# Designing a minibinder against a Planctomycetota FHA domain-containing protein

Target sequence: MAFPDAVDSRRQSSTTLPTSTLKADPVWQSECERYVLWIDGVGAWQLCMGGQFLIGGPTLEHQAADICLLANLSRQHATLKRIREDWFIQPHAATVVSGRTITDQTLLKTGDQIKLAERVRLGFRIPSILSGSAVIDFESSHRPTQSVNGIILMTDTCLLGPRRDHHVCCPDWGDLVVLFRQDGQLRCRSKLPLKVNDVQIRDSAPLQDGAIVSCEDLRFRIEKMKDGNGPSGRST

Starting binder, 75 residues: MDEERLERYSKLAKRMIELAKKYAPDIDEEEFKKMAIKKFESLGPSYNDDAMDELMKLLDENPDEVFLIILSQRR

Predicted complex (target, then binder):
């Protein structure tokens, strides 16, 4: 029995007492994999891989949203979706995109600002013309439980490198490292002589949970995020 | 539709193939050309001449990077 919130029935509820029949949010079944990318000397990023991502506030028992911000948001506030080669946002609660209140699925463009509720502000970027992956910047003080510098919405590739048109700008790196997916695996590739877990790679290598990637000028680690409900992730 | 636009993508792909041969001389040129054209066509409906100029500049300044990214998007 689906409870679609395609309708804007999320009226501002004055405190109606008693509220014995509050509607439960629909169960969000995440289809994305989430990692934390720890980059020495640069920072940390939440890496979300998939086609759609729920943004919401905290829950009592388990993180229901793929992007859970420590903020006064609905538990299911908005959904970011990749449709073909474009990004869209579907509001489920108060959402403004670049100054315009939205009530329906809306195209996101690089440079757009997303305001959720009254005080949460996020920036949306697609830094590289060669990649469909996007970056969410925090433009207010609100952060996920895992403290990170930003969120990467990864589709085809994620670019870690020394220029600002990379998804993460690592100014001291000698060259680009490309994260990509092949055969359901996250992999890395670079012209740099990378090692993964101290083993020199030839062309590319898979990145498993806890993998450490290094060469003379760089080091980063990738860890799978725990979703709080145990080991039953939706990996295939 | 736009034959002029398709020709511009084809010229871009041809230039990318020339650079890719520097790093992978046994590359299947027709497969790579098709993949590159498909990628550029997927840049969304608002793609314009300024974006094409930015890409050509990237090819001139960082050709190895362009090749590496496109290679990582192969099936």
């Amino acid at each position: 029995m689906a409870f679609p919130d395609a309708v804007d029935s999320r009226r501002q509820s004055s405190t109606t007492l008693p509220t014995s029949t509050l509607k439960a949010d629909p169960v969000w079944q995440s289809e994305c994999e989430r990692y934390v990318l720890w980059i020495d000397g640069v920072g940390a990023w939440q890496l979300c891989m998939g086609g759609q991502f729920l943004i919401g506030g905290p829950t009592l028992e388990h993180q229901a949203a793929d992007i859970c911000l420590l903020a006064n948001l609905s538990r299911q506030h908005a959904t970011l979706k990749r449709i073909r080669e474009d990004w869209f946002i579907q509001p489920h609660a108060a959402t403004v995109v670049s100054g315009r209140t939205i009530t329906d699925q809306t195209l996101l463009k690089t440079g757009d600002q997303i305001k959720l509720a009254e005080r949460v502000r996020l920036g949306f970027r697609i830094p590289s013309i060669l990649s469909g992956s996007a970056v969410i910047d925090f433009e207010s003080s609100h952060r996920p439980t895992q403290s990170v510098n930003g969120i990467i919405l990864m589709t085809d590739t994620c670019l870690l490198g020394p220029r600002r048109d990379h998804h993460v700008c690592c100014p001291d790196w000698g060259d680009l490292v490309v994260l990509f997916r092949q055969d359901g695996q996250l992999r890395c590739r670079s012209k740099l002589p990378l090692k993964v877990n101290d083993v020199q790679i030839r062309d590319s290598a898979p990145l498993q949970d806890g993998a450490i990637v290094s060469c003379e000028d760089l080091r980063f680690r990738i860890e799978k995020m725990k979703d709080g409900n145990g080991p039953s992730g939706r990996s295939t | 539709m736009d034959e002029e636009r398709l020709e511009r993508y084809s010229k871009l792909a041809k230039r990318m193939i020339e650079l890719a041969k520097k790093y992978a001389p046994d590359i299947d040129e027709e497969e790579f050309k098709k993949m590159a054209i498909k990628k550029f066509e997927s840049l969304g409906p608002s793609y314009n001449d300024d974006a094409m100029d930015e890409l050509m500049k990237l090819l001139d300044e960082n050709p190895d990077e362009v090749f590496l990214i496109i290679l990582s998007q192969r099936r």

All structures and binding changes here are computed predictions, not measurements.

## Mutant 1

Problem: Are the binder edits Tyr23Met, Tyr47Lys and Leu58Val predicted to be enhancing, neutral or detrimental?

Solution: Enhancing, so this becomes the running best. Binder loop residue 47 trades packing against target Ile129 for a light touch on target Glu85 and Asp86, acids that plausibly suit lysine. Val58 only grazes target Leu130, where leucine packed, and residue 23 makes no lasting contact either way. Binder Asn62 gains a hydrogen bond to target Arg163. No single edit can be credited.

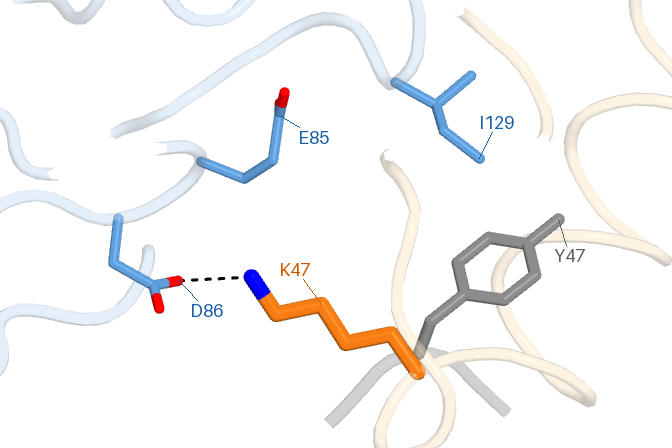
Tyr47Lys near target Glu85, Asp86 and Ile129, with the old side chain gray, the new one orange and target residues blue. Each close-up shows one of several predicted models, with close polar atoms joined by dashes; the text follows the consensus of the predictions, so the two can differ.

## Mutant 2

Problem: Do Lys47Glu and Arg74Gln improve predicted binding?

Solution: No, it worsens, and both are dropped. Glu47 loses touch with target Glu85 and Asp86, perhaps through repulsion. Gln74 removes a positive charge near target Arg189 but makes no lasting contact.

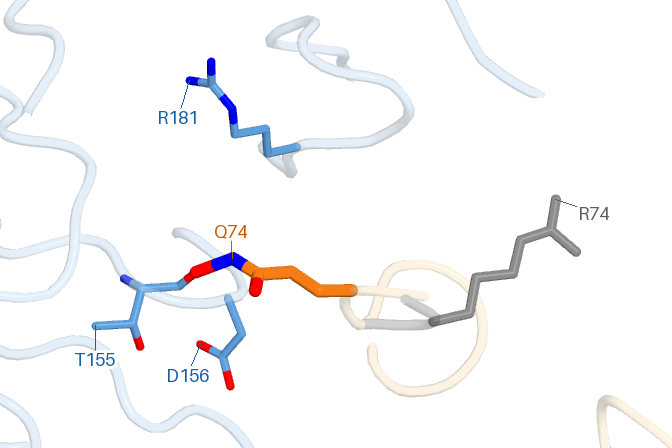
Arg74Gln overlaid on the new pose, near target Thr155, Asp156 and Arg181.

## Mutant 3

Problem: How do Leu43Ile and Asn62His change predicted affinity?

Solution: They raise it, and both join the running best. Ile43, in binder helix 2, packs against target Ile129 as leucine did. In a binder loop, His62 keeps the hydrogen bond to target Arg163 and adds packing against it. The ring's broader surface may help, though the edits are not separated.

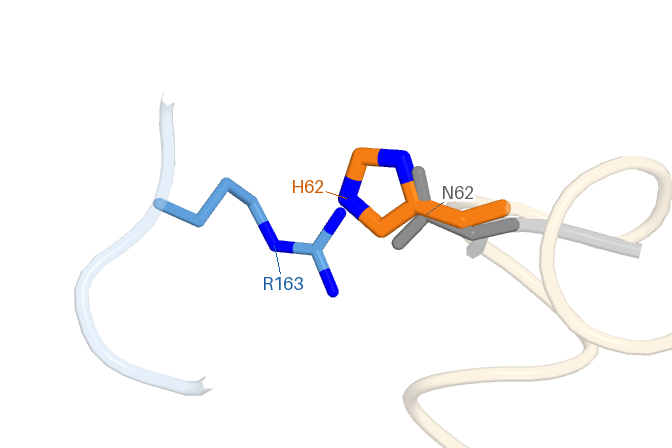
Asn62His beside target Arg163.

## Mutant 4

Problem: What does Leu71Gln do to predicted affinity?

Solution: It lowers it, so leucine stays. Both side chains, in binder helix 4, rest against target Arg189, so the contacts alone do not explain the loss. Leucine may better suit the nonpolar stretch of the arginine.

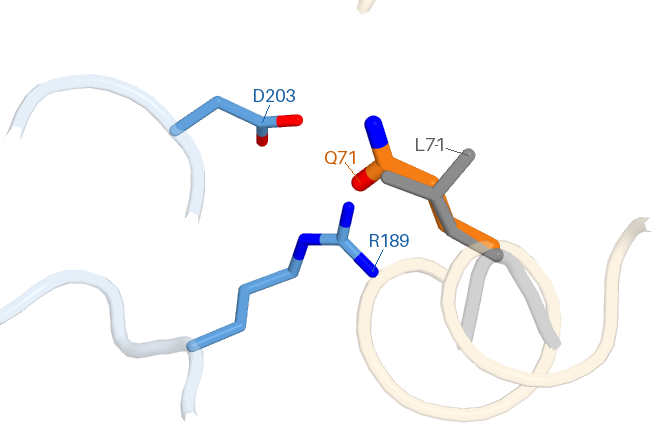
Leu71Gln near target Arg189 and Asp203.

## Mutant 5

Problem: Which way does predicted binding move with Ala51Gly and His62Leu?

Solution: Sharply downward, with no reliable pose, and neither is kept. Ala51 only brushes target Ile129, but glycine could loosen binder helix 3. Leucine cannot reproduce the His62 side chain's hydrogen bonding beside target Arg163. Either could be responsible.

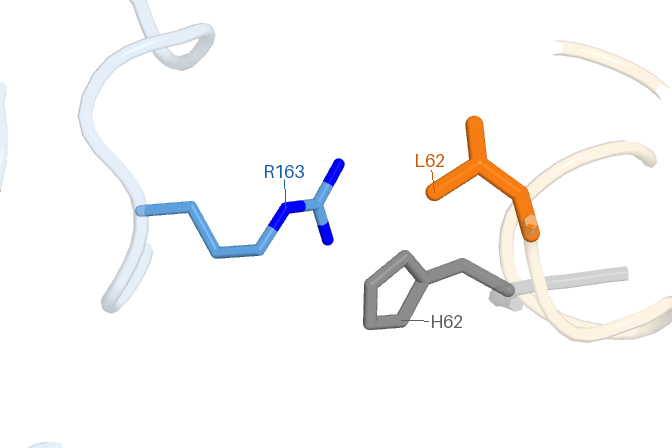
His62Leu overlaid on the earlier pose, beside target Arg163.

## Mutant 6

Problem: Are Lys47Leu, Leu68Lys and Ile69Met predicted to be enhancing, neutral or detrimental?

Solution: Strongly detrimental; the binder cannot be placed with confidence, and all are discarded. In the running best, Lys47 has no lasting contact, Leu68 lies against target Arg189 and Ser190, and Ile69 meets target Leu130, Leu159 and Leu176. Lys68 may be repelled by the arginine, and flexible methionine may fit the leucine patch less well.

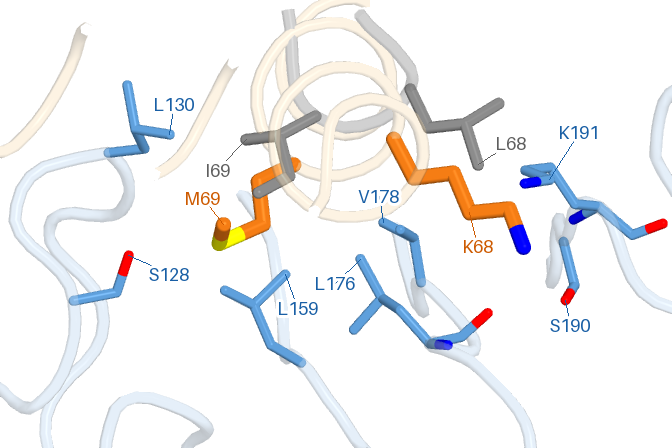
Leu68Lys and Ile69Met overlaid on the earlier pose, near target Leu130, Leu159, Leu176, Ser190 and Lys191.

## Mutant 7

Problem: Does Met23Trp improve predicted binding?

Solution: No, it stays about the same, and methionine remains. In the running best, Met23 in binder helix 1 now touches target Lys191. Tryptophan does likewise, its extra bulk finding no new partner.

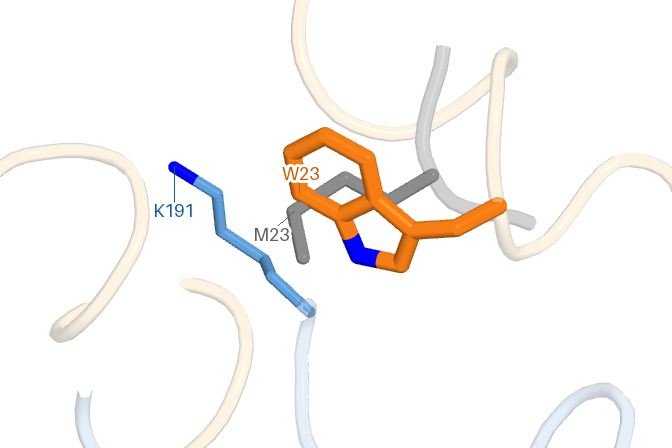
Met23Trp overlaid on the new pose, beside target Lys191.

## Mutant 8

Problem: How do Asp64Ser and Val66Leu change predicted affinity?

Solution: Hardly at all, and neither is adopted. Ser64 gives up a salt bridge to target Lys191, while Leu66 covers target Leu130 as valine did. Binder Leu71 gains a backbone hydrogen bond to target Arg189, and binder Ile69 leaves target Leu176. The salt bridge appears dispensable, unless gains offset its loss.

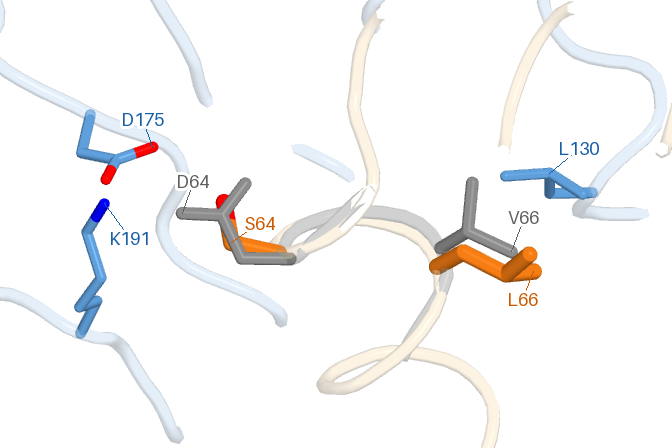
Asp64Ser and Val66Leu near target Leu130, Asp175 and Lys191.

## Mutant 9

Problem: What do His62Arg and Arg75Ser do to predicted affinity?

Solution: Nothing meaningful, so the running best stands. Arg62 still packs against target Arg163 but swaps the hydrogen bond for a like-charge encounter, perhaps balanced by a new salt bridge to target Asp165. Ser75 loses a faint contact with target Gln182.

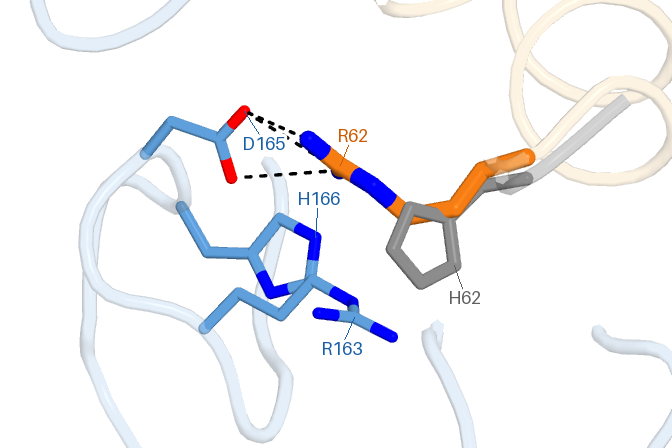
His62Arg near target Arg163, Asp165 and His166.

## Mutant 10

Problem: Which way does predicted binding move with Arg75Lys?

Solution: It stays roughly flat, and arginine is retained. The binder's last residue skims target Gln182 either way, with lysine also brushing target Asp183. This position seems peripheral.

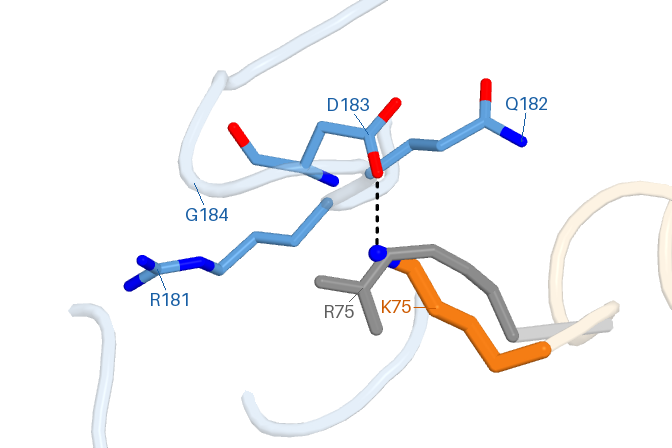
Arg75Lys near target Arg181, Gln182 and Asp183.

## Mutant 11

Problem: Are Ile43Ala and Glu65Ala predicted to be enhancing, neutral or detrimental?

Solution: Strongly detrimental, with no dependable pose, so both are rejected. Ile43 packs against target Ile129. Glu65, in binder helix 4, forms a salt bridge with target Arg163, hydrogen-bonds to target His166 and rests on target Leu176. Two alanines plausibly weaken two anchors at once.

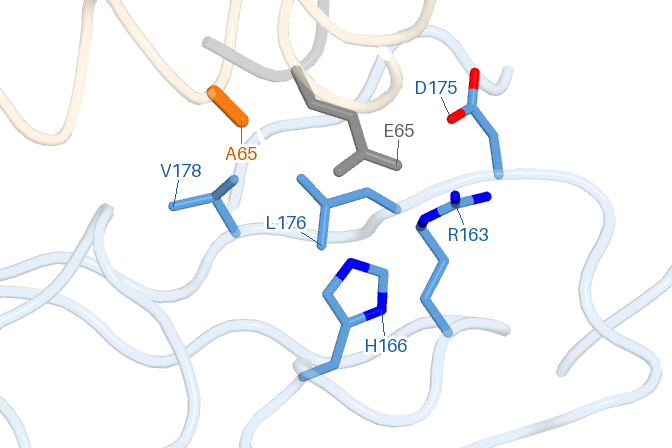
Glu65Ala near target Arg163, His166, Asp175 and Leu176.

## Mutant 12

Problem: Do Lys39Phe, Val58Phe and Gln73Ile improve predicted binding?

Solution: No, it weakens, and none is kept. Phe58 adds packing against target Ile129 and Leu130, but residues 39 and 73 both lose hydrogen bonds to the target Leu130 backbone. Binder Ile43 shifts off target Ile129, and binder Leu71 off target Arg189. The added bulk may disturb the fit, though no edit is isolated.

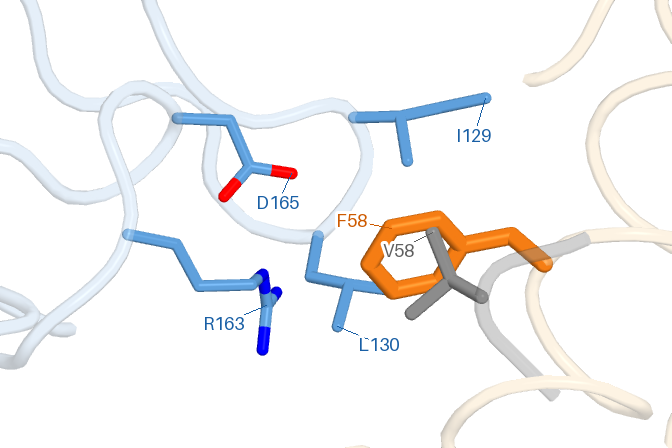
Val58Phe near target Ile129, Leu130, Arg163 and Asp165.

## Mutant 13

Problem: How do Glu54Asp and Ile69Leu change predicted affinity?

Solution: They leave it much the same and are not carried forward. The shorter Asp54, in binder helix 3, scarcely reaches target Ile129. Leu69 keeps target Leu130 and Leu159, exchanging Leu176 for Thr157 and Val178. This largely nonpolar patch seems to accept either branched side chain.

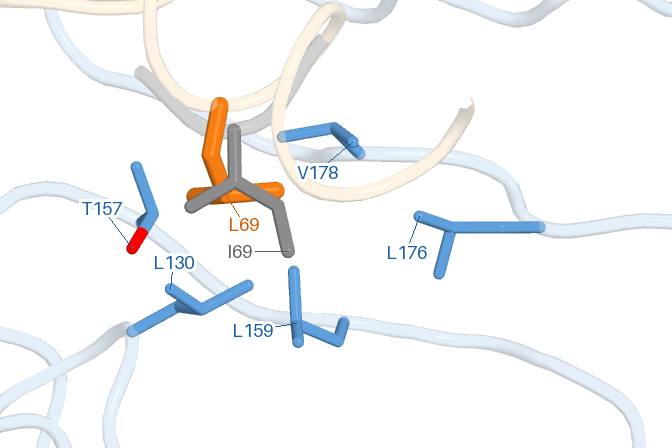
Ile69Leu among target Leu130, Thr157, Leu159, Leu176 and Val178.

## Mutant 14

Problem: What do Glu65Leu and Ser72Arg do to predicted affinity?

Solution: They lower it greatly, leaving the pose uncertain, and both are dropped. Leucine cannot replace the polar bonds from Glu65 to target Arg163 and His166. Ser72 sits against target Phe180 and hydrogen-bonds to target Arg189, where a long, positive side chain could bring crowding and repulsion.

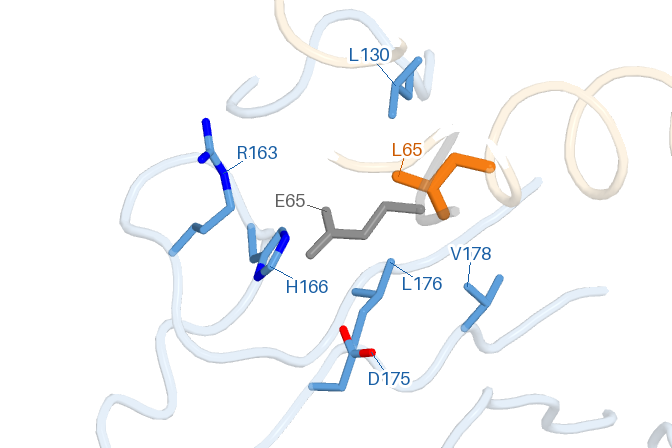
Glu65Leu near target Arg163, His166, Asp175 and Leu176.

## Mutant 15

Problem: Which way does predicted binding move with Asp64Asn and Glu65Arg?

Solution: Steeply downward, without a trustworthy pose, so both acids stay. Asn64 removes the charge paired with target Lys191, a loss tolerated in mutant 8. Arg65, which reverses the charge facing target Arg163, is the likelier cause.

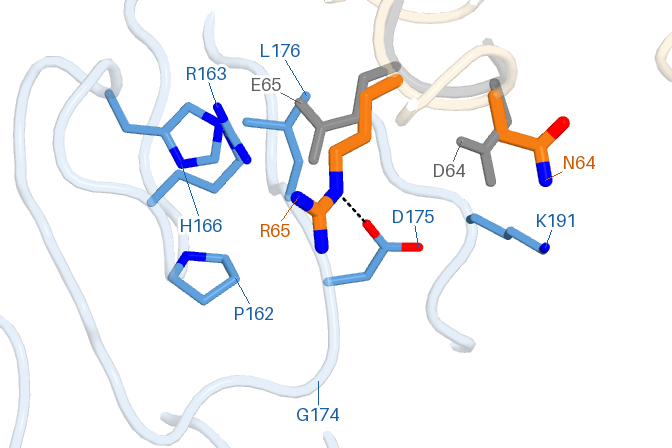
Asp64Asn and Glu65Arg near target Arg163, His166, Asp175 and Lys191.

## Mutant 16

Problem: Are His62Arg and Glu65Met predicted to be enhancing, neutral or detrimental?

Solution: Strongly detrimental, with no convincing pose, and neither is retained. Arg62 was tolerated in mutant 9, so suspicion falls on Met65, which cannot form the salt bridge to target Arg163. Losing that acid may also make the neighbouring Arg62 harder to accommodate.

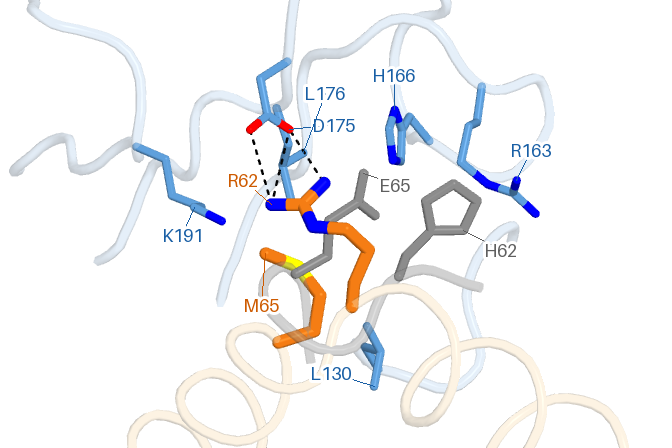
His62Arg and Glu65Met near target Arg163, His166 and Leu176.

## Mutant 17

Problem: Does Pro45Ala improve predicted binding?

Solution: Yes, it rises, and this becomes the running best. Neither side chain holds a lasting target contact here, so the effect is probably indirect: alanine may regularise binder helix 2. Binder Ser42 gains a hydrogen bond to target Glu85, and binder Ser46 packs against it. Binder Lys39 loses its hydrogen bond to the target Leu130 backbone and nears target Arg82.

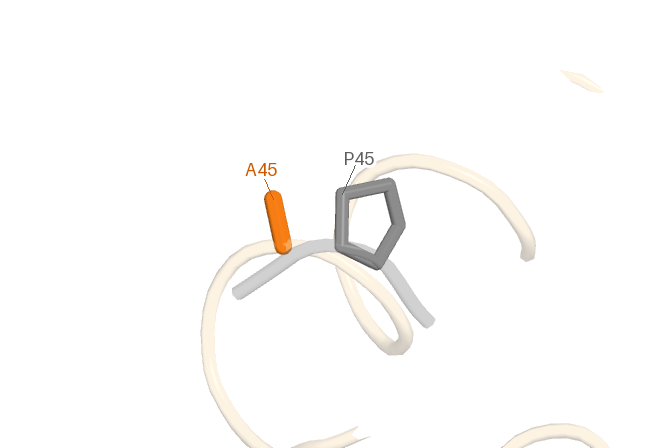
Pro45Ala overlaid on the new pose, with no target residue close enough to draw.

## Mutant 18

Problem: How do Gln73Leu and Arg74Pro change predicted affinity?

Solution: They raise it, and both are kept. In the binder's tail, Leu73 gives up hydrogen bonds to target Asp156 and the Leu130 backbone but still packs against Asp156, now joined by Pro74. Binder Leu71 gains a backbone hydrogen bond to target Arg189, while binder Lys39 loses its salt bridge to target Asp156. Proline may steady the tail, but the edits' shares are unknown.

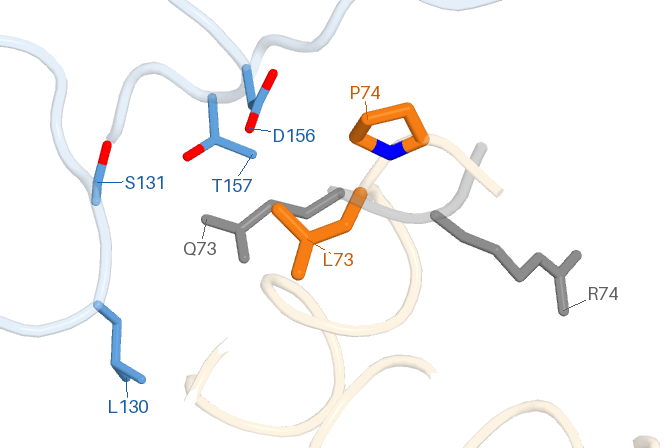
Gln73Leu and Arg74Pro near target Leu130, Ser131, Asp156 and Thr157.

## What the predictions favor

Mutant 18 is the overall best, with a confidently modelled interface and far better predicted binding than the start. It carries Tyr23Met, Leu43Ile, Pro45Ala, Tyr47Lys, Leu58Val, Asn62His, Gln73Leu and Arg74Pro.

Final sequence: MDEERLERYSKLAKRMIELAKKMAPDIDEEEFKKMAIKKFESIGASKNDDAMDELMKVLDEHPDEVFLIILSLPR

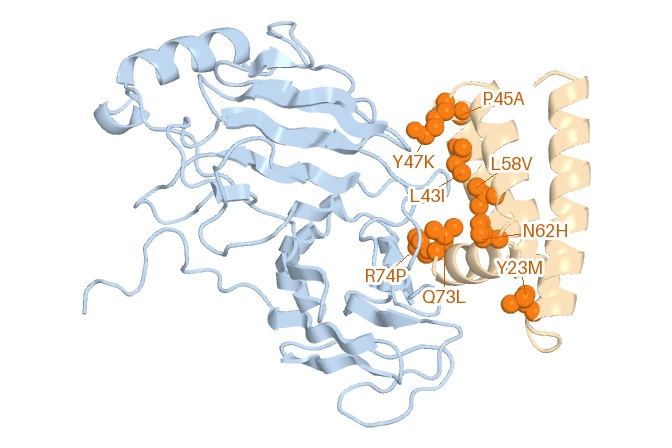
The final complex, with the target pale blue, the binder pale orange and side chains that differ from the start as orange spheres.

The predictions favor branched nonpolar side chains at binder positions 43, 55, 66 and 69, covering target Ile129, Leu130 and Leu159. Binder Leu68, Leu71 and a small, polar Ser72 meet target Arg189. At the acidic target loop of Glu85 and Asp86, the best design offers Lys39, Ser42, Ser46 and Lys47, with alanine favored over proline at 45. Binder Leu73 and Pro74 rest on target Asp156.

The most consistent signal is binder Glu65, facing target Arg163 and His166, with a polar residue such as histidine nearby at 62. Every mutant replacing Glu65 has far worse predicted binding, although each carries a second edit. Binder positions 23, 64 and 75 appear more forgiving.

The predictions argue against removing that glutamate or putting glutamine at 71. More tentatively, they disfavor an acid at 47, glycine at 51, and positive charges at 68 or 72 beside target Arg189.